User: What surface does this antibody Fv cover on its target, an HxlR family transcriptional regulator from Nitrosomonadaceae?

Target: MTKSNQISRSSCPVSCALDILGDKWTLLVVRDLIFFRKRYFGDFQNSPEKIATNTLSDRLKKLEECHLLLRRRDPANARKIIYMPTEKCVDLAPPIMELVRWGAKYVPESNVHENLVQRFEQDPVEFMGEIRLSLRKENEANKE

Starting Fv: VH: EVTLKESGPALVKPTQTLTLTCTFSGFTPVPVDTQEGWIRQPPGKALEWLANINVFGEKLYNPSLKNRLTISKDTSKNQVVLTMTNMDPVDTATYYCARMDMDENRVWGQGTMVTVSS VL: DIQMTQSPSSLSASVGDRVTITCLASEDVNNELAWYQQKPGKAPKLLIYAAKRLKSGVPSRFSGSGSGTDYTLTISSLQPEDFATYYCQQYSPGTSTFGGGTKVEIK

Co-folded model of the target and the binder:
Amino acid sequence: MTKSNQISRSSCPVSCALDILGDKWTLLVVRDLIFFRKRYFGDFQNSPEKIATNTLSDRLKKLEECHLLLRRRDPANARKIIYMPTEKCVDLAPPIMELVRWGAKYVPESNVHENLVQRFEQDPVEFMGEIRLSLRKENEANKE
Amino acid sequence: EVTLKESGPALVKPTQTLTLTCTFSGFTPVPVDTQEGWIRQPPGKALEWLANINVFGEKLYNPSLKNRLTISKDTSKNQVVLTMTNMDPVDTATYYCARMDMDENRVWGQGTMVTVSS
Amino acid sequence: DIQMTQSPSSLSASVGDRVTITCLASEDVNNELAWYQQKPGKAPKLLIYAAKRLKSGVPSRFSGSGSGTDYTLTISSLQPEDFATYYCQQYSPGTSTFGGGTKVEIK
Repeated sequence: MTKSNQISRSSCPVSCALDILGDKWTLLVVRDLIFFRKRYFGDFQNSPEKIATNTLSDRLKKLEECHLLLRRRDPANARKIIYMPTEKCVDLAPPIMELVRWGAKYVPESNVHENLVQRFEQDPVEFMGEIRLSLRKENEANKE
Repeated sequence: EVTLKESGPALVKPTQTLTLTCTFSGFTPVPVDTQEGWIRQPPGKALEWLANINVFGEKLYNPSLKNRLTISKDTSKNQVVLTMTNMDPVDTATYYCARMDMDENRVWGQGTMVTVSS
Repeated sequence: DIQMTQSPSSLSASVGDRVTITCLASEDVNNELAWYQQKPGKAPKLLIYAAKRLKSGVPSRFSGSGSGTDYTLTISSLQPEDFATYYCQQYSPGTSTFGGGTKVEIK
């Protein structure tokens, strides 16, 4: 077996993705990284789902190990850690938007801005381009 | 370019509920980290944030006022609505709506003066 | 919730002076801090975001500095058009709080 992978349950891509993402919290942390510009540990703790500290720490570590985020010291405050999404992480935006669409259709308690869903549906290339551009601008601003 | 305009009553009696509407005109793609919301300023006093709503409908309120505030988004009319209950003369202020992201994009309405008096 | 303490509440200065305005946050705001200029009867205008980044089109005499809980707006050489009230704002994701404001009067 390879050093880079645990033994997979299955070669099915859905099963492989669930081995990384398939819990109650991981996709919510990814949502916060991509859509809400959450970068500091305390930002993720403010999520309305109320993730516990030890769970959040474990999920951030797993995401780093899977190359979905990079952690580094904040150049303005060396005691603070910045968690930045990678382009691999940003590629999870379309699957999350499909979950949003499904949830909005079938889960009555769910809430979403219709304009966001319409933007994604009408021009997903432009939608993703905006997200990637925003991340590149943020990364350029952080190079000091 | 996008323009924001506040509308609502200029005069409200004490104990009544204030409803303010922010209407967005023009085209600007809404970045995913956008927040839309309300800020007020009593005459001669500081700016005070009231409420925001994000693109997933998460609503955030000033903790000192949260029991009096409701924010909502009507996407079909491109409007953000603020409701503030139990108005008092101390709530007399100019009320601004704003759209902001985490970078330099800040768009404010011109503001609407709301006077609370009997 | 985060408290923003801004000082001084007012100041008077002459054209050409260096002016310094400070903002103290009750907790670390991670450089998610903006500075606004407001003239009477107008909505606030963004000067600085991310603690030190100059908004496009704002004169270079404006600069921001600081980190953590302590932030500073500096006007290096005050001009007549800089008469205004200045506000800091923290905008960490999910929150927003303004400072009390600083009125800058030109002598």

Advisor: It covers a hydrophobic patch around Phe35, Phe36 and Leu116, and a polar area including Arg37, Lys38, Tyr40, Asp43 and Lys80. All structures and outcomes here are computed predictions, with nothing measured in a lab. HC and LC mark the binder's heavy and light chain residues, unmarked residues are the target's, and each chain is numbered sequentially. The parent is the best design so far.

User: What happens with HC Phe56Met in CDR-H2 plus LC Gly94Asp in CDR-L3?

Advisor: Predicted binding is improved, and this mutant becomes the parent. LC Gly94 has no steady contact, whereas aspartate forms a salt bridge with Lys38 and rests against Asn46. The slimmer HC Met56 keeps Phe35, Phe36, Val100 and Leu116 but gives up Arg31, Met97 and Val112, and HC Val55 loses its backbone hydrogen bond with His113. The new charge pair may outweigh those losses, but neither swap can be credited alone.

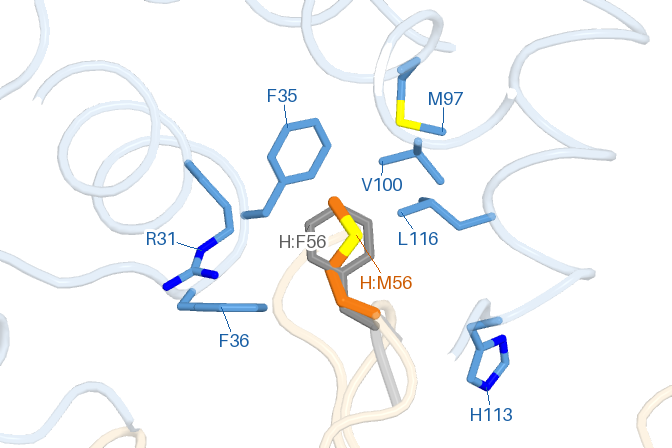
HC Phe56Met near Phe35, Phe36, Val100 and Leu116, with the old side chain gray, the new one orange and target residues blue. Here and below, any dashes link polar atoms that lie close in one sampled model; only those that persist from model to model count as bonds in the text.

User: How about LC Asn30His in CDR-L1?

Advisor: It ranks worse. Asparagine lies against Tyr40 and hydrogen-bonds to Lys80. Histidine touches both but moves the hydrogen bond to Tyr40. Although HC Pro29 gains contact with Arg119, LC Asp28 loses its salt bridge with Lys80 and HC Met56 leaves Leu116. The larger ring may disturb the arrangement around the lysine.

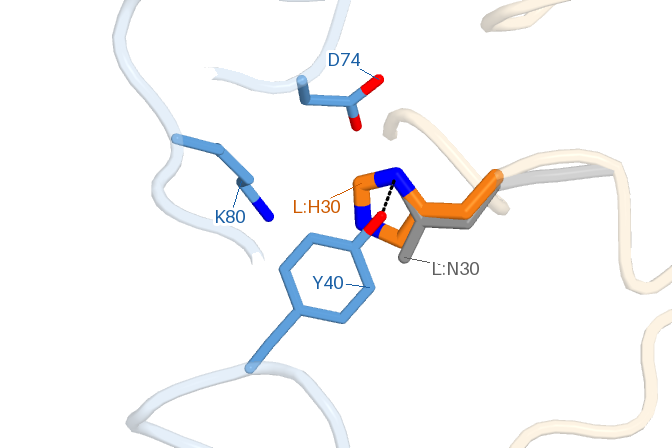
LC Asn30His beside Tyr40 and Lys80, with the old binder overlaid on the new pose.

User: And HC Lys59Tyr in CDR-H2 with LC Arg53His in CDR-L2?

Advisor: This mutant is expected to be a weaker binder. HC Tyr59 hydrogen-bonds to Asn111, which lysine only grazes. However, LC Arg53 has a salt bridge with Glu144 and a hydrogen bond to the Ala141 backbone, while the shorter, mostly neutral histidine merely brushes Ala141. That may cost more than the tyrosine adds, though contacts elsewhere change too.

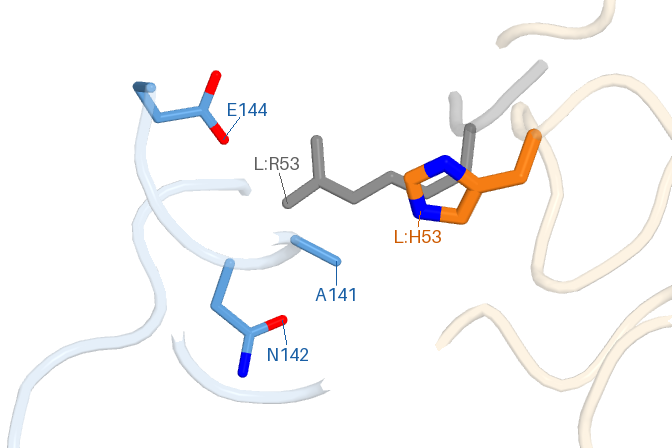
LC Arg53His near Ala141 and Glu144.

User: What does HC Asp33Pro do in CDR-H1?

Advisor: Predicted binding is sharply reduced. Aspartate sits against Arg37 in a salt bridge, which proline cannot form. Proline also restricts the backbone and could distort the loop. The mutant cannot be placed reliably on the target, so both explanations are inferences.

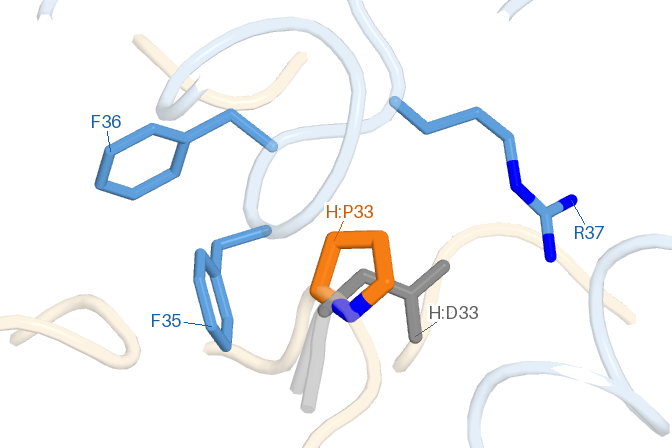
HC Asp33Pro with Phe35, Phe36 and Arg37.

User: What about HC Asn54Leu in CDR-H2 together with LC Asp94His?

Advisor: The pair ranks far worse. HC Leu54 contacts Phe36 just as asparagine does. LC His94 gives up Asn46 and the Lys38 salt bridge, instead touching Phe36 and hydrogen-bonding to its backbone. Losing the negative charge beside lysine is a plausible cause, but the leucine may contribute.

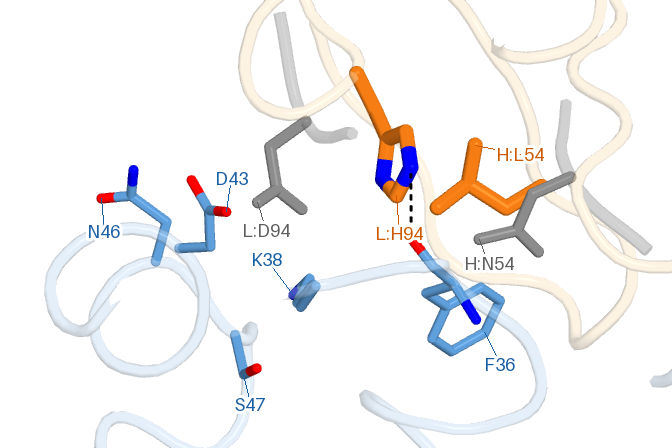
LC Asp94His and HC Asn54Leu near Phe36, Lys38 and Asn46.

User: How does LC Asn30Asp fare?

Advisor: It is predicted to bind much more weakly, with no dependable pose to inspect. Aspartate resembles the asparagine that meets Tyr40 and Lys80, and might seem a good partner for lysine. But it lacks the amide's hydrogen bond donor and adds charge to a loop already carrying LC Asp28 and LC Glu32, near the target's Asp43. Repulsion is one possible explanation.

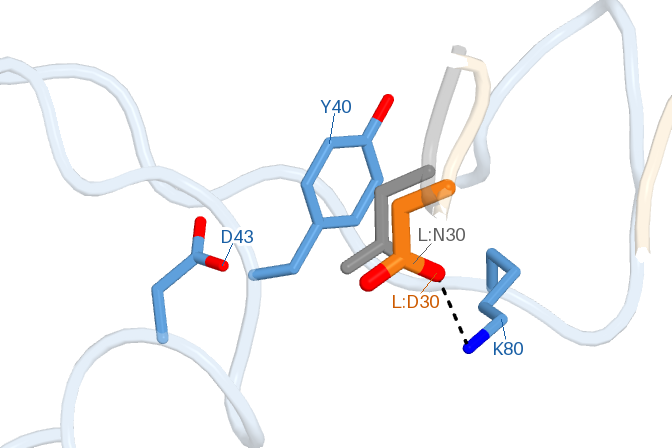
LC Asn30Asp with Tyr40, Asp43 and Lys80.

User: What if HC Val32Ala in CDR-H1 is combined with HC Gly57Asp in CDR-H2?

Advisor: That is predicted to diminish binding. HC Val32 nestles among Phe35, Leu116, Phe127 and Ile131, while alanine reaches only Phe35. HC Asp57 touches Asn111 without the backbone hydrogen bond glycine makes to it. New backbone bonds form with Phe35 and His113, but the LC Asp28 salt bridge with Lys80 disappears. An underfilled hydrophobic patch could explain the result, although the two swaps cannot be separated.

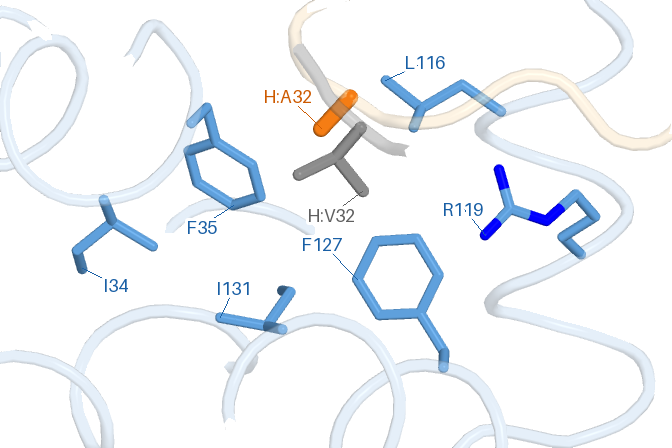
HC Val32Ala among Phe35, Leu116, Phe127 and Ile131.

User: And LC Asp28Glu in CDR-L1 with LC Arg53Leu?

Advisor: Predicted binding is reduced. The longer LC Glu28 touches Asn77 and Lys80, but loses the salt bridge and approaches the similarly charged Asp74. LC Leu53 keeps neither of arginine's partners, Ala141 and Glu144. The whole pose shifts, adding heavy chain hydrogen bonds to Asn115 while breaking the one from LC Asn30 to Lys80. Each swap removes a charge pair, so either could be responsible.

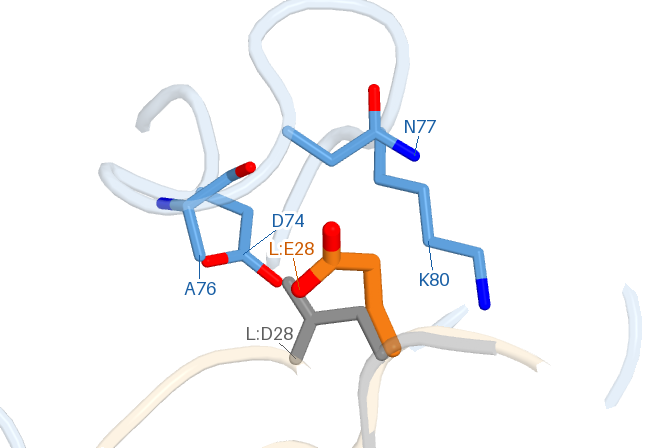
LC Asp28Glu near Asp74, Asn77 and Lys80, with the old binder overlaid on the new pose.

User: What does LC Glu32Arg do in CDR-L1?

Advisor: It is predicted to boost binding greatly, and joins HC Met56 and LC Asp94 in the new parent. Glutamate puts a negative charge close to Asp43. Arginine forms a salt bridge with that residue, lies against Tyr40 and hydrogen-bonds to the Arg37 backbone. This single swap apparently turns repulsion into attraction, using a side chain long enough to reach several partners.

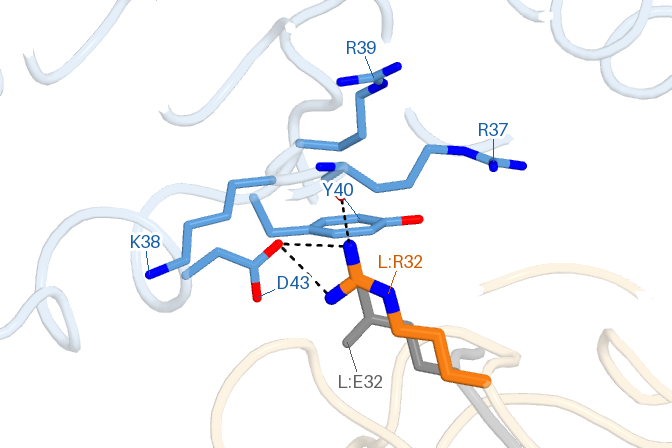
LC Glu32Arg with Arg37, Tyr40 and Asp43.

User: How about HC Pro31Ala in CDR-H1 plus HC Asn54Asp?

Advisor: This mutant ranks worse than the new parent. HC position 31 only skims Arg119 either way, and HC position 54 stays against Phe36. The contacts do not explain the decline.

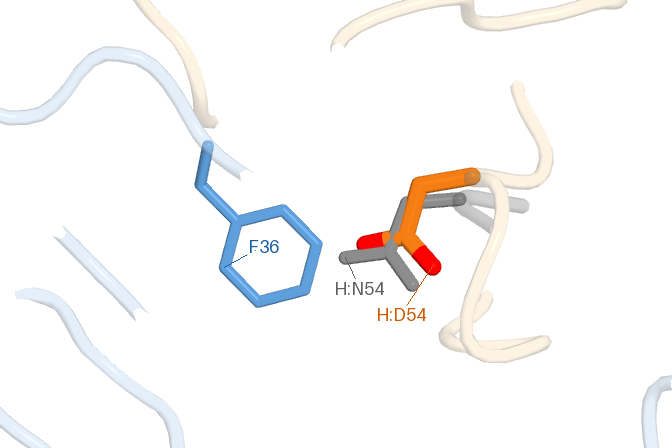
HC Asn54Asp beside Phe36.

User: What happens with HC Glu58Phe in CDR-H2?

Advisor: Predicted binding is essentially unchanged, so the parent stays. Phenylalanine keeps glutamate's contact with Pro48 and adds Arg31 and Phe36, while framework residue HC Lys73 stops packing against His113. Covering more surface here brings no clear net gain.

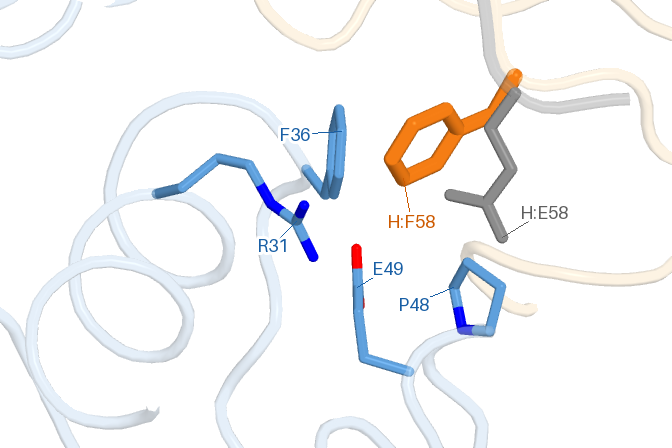
HC Glu58Phe near Arg31, Phe36 and Pro48.

User: And HC Asn54Pro?

Advisor: It ranks about level with the parent and is not kept. Asparagine's packing against Phe36 gives way to glancing contact with Phe36 and His113. HC Ile53 replaces HC Lys73 against His113, and HC Val55 gains a backbone hydrogen bond with Glu114, but HC Glu36 now sits near that same acidic residue. The gains and losses may cancel.

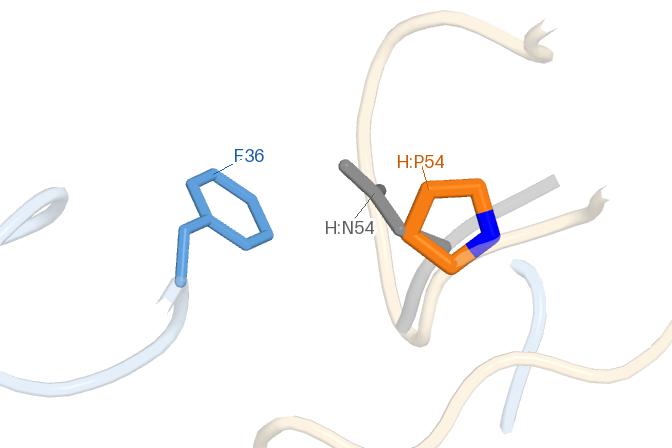
HC Asn54Pro beside Phe36.

User: How does LC Arg32Gln compare?

Advisor: It is predicted to bind more weakly. Glutamine makes no lasting contact, giving up arginine's links to Arg37, Tyr40 and Asp43, and the packing of HC Lys73 against His113 also goes. Since glutamine is neutral, this suggests that arginine contributes through its own contacts, beyond simply removing a negative charge.

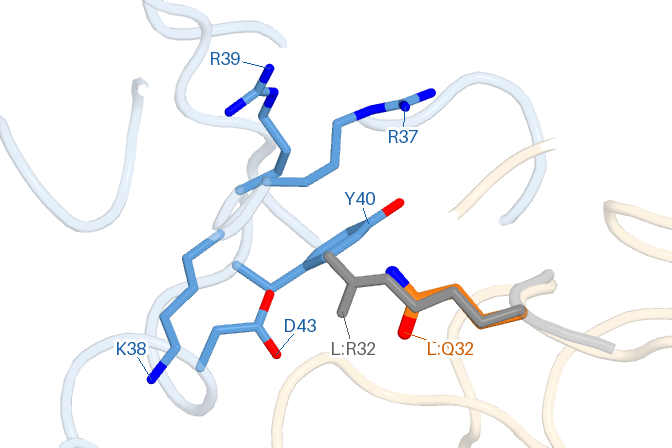
LC Arg32Gln with Arg37, Tyr40 and Asp43.

User: What about HC Met102Phe in CDR-H3?

Advisor: Predicted binding stays about the same, and methionine is retained. Both side chains lie against Arg37, and the mutant adds contact between HC Val55 and Phe35. Either nonpolar group seems able to cover that arginine.

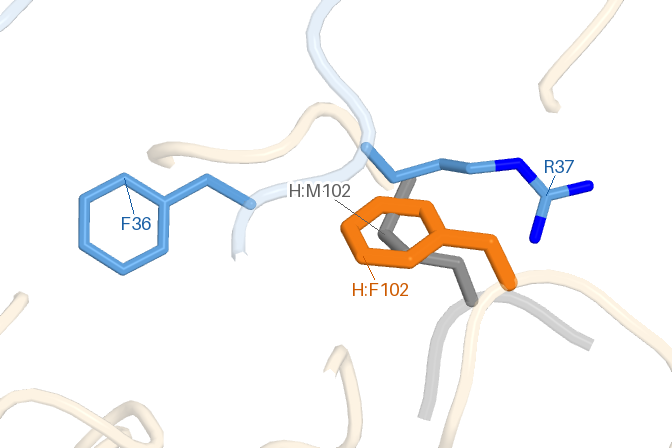
HC Met102Phe near Phe36 and Arg37.

User: Which design is best overall?

Advisor: The one carrying HC Phe56Met, LC Gly94Asp and LC Glu32Arg. It is expected to be a much stronger binder than the starting Fv, and its interface is modelled with confidence.

Final Fv: VH: EVTLKESGPALVKPTQTLTLTCTFSGFTPVPVDTQEGWIRQPPGKALEWLANINVMGEKLYNPSLKNRLTISKDTSKNQVVLTMTNMDPVDTATYYCARMDMDENRVWGQGTMVTVSS VL: DIQMTQSPSSLSASVGDRVTITCLASEDVNNRLAWYQQKPGKAPKLLIYAAKRLKSGVPSRFSGSGSGTDYTLTISSLQPEDFATYYCQQYSPDTSTFGGGTKVEIK

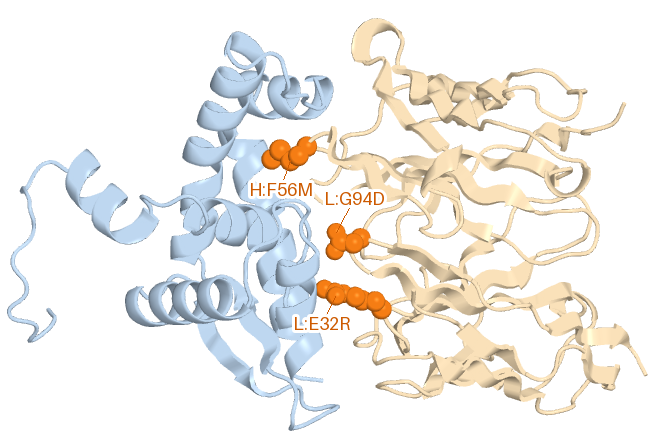
The final complex, with the target pale blue, the binder pale orange and side chains that differ from the start as orange spheres.

User: What does this target want from a binder?

Advisor: The predictions favor matched charges on the polar surface, most clearly arginine at LC 32 facing Asp43. They also favor aspartate at HC 33 for Arg37 and neutral asparagine at LC 30 for Tyr40 and Lys80. Aspartates at LC 94 for Lys38 and LC 28 for Lys80, and arginine at LC 53 near Ala141, have support only from paired swaps. The same caution applies on the hydrophobic patch, where nonpolar HC Val32 and HC Met56 fill the space around Phe35.

The predictions disfavor glutamate or glutamine at LC 32, histidine and especially aspartate at LC 30, proline at HC 33, and possibly a smaller side chain at HC 32. Phenylalanine at HC 58 or HC 102 and proline at HC 54 are tolerated, but offer no predicted advantage.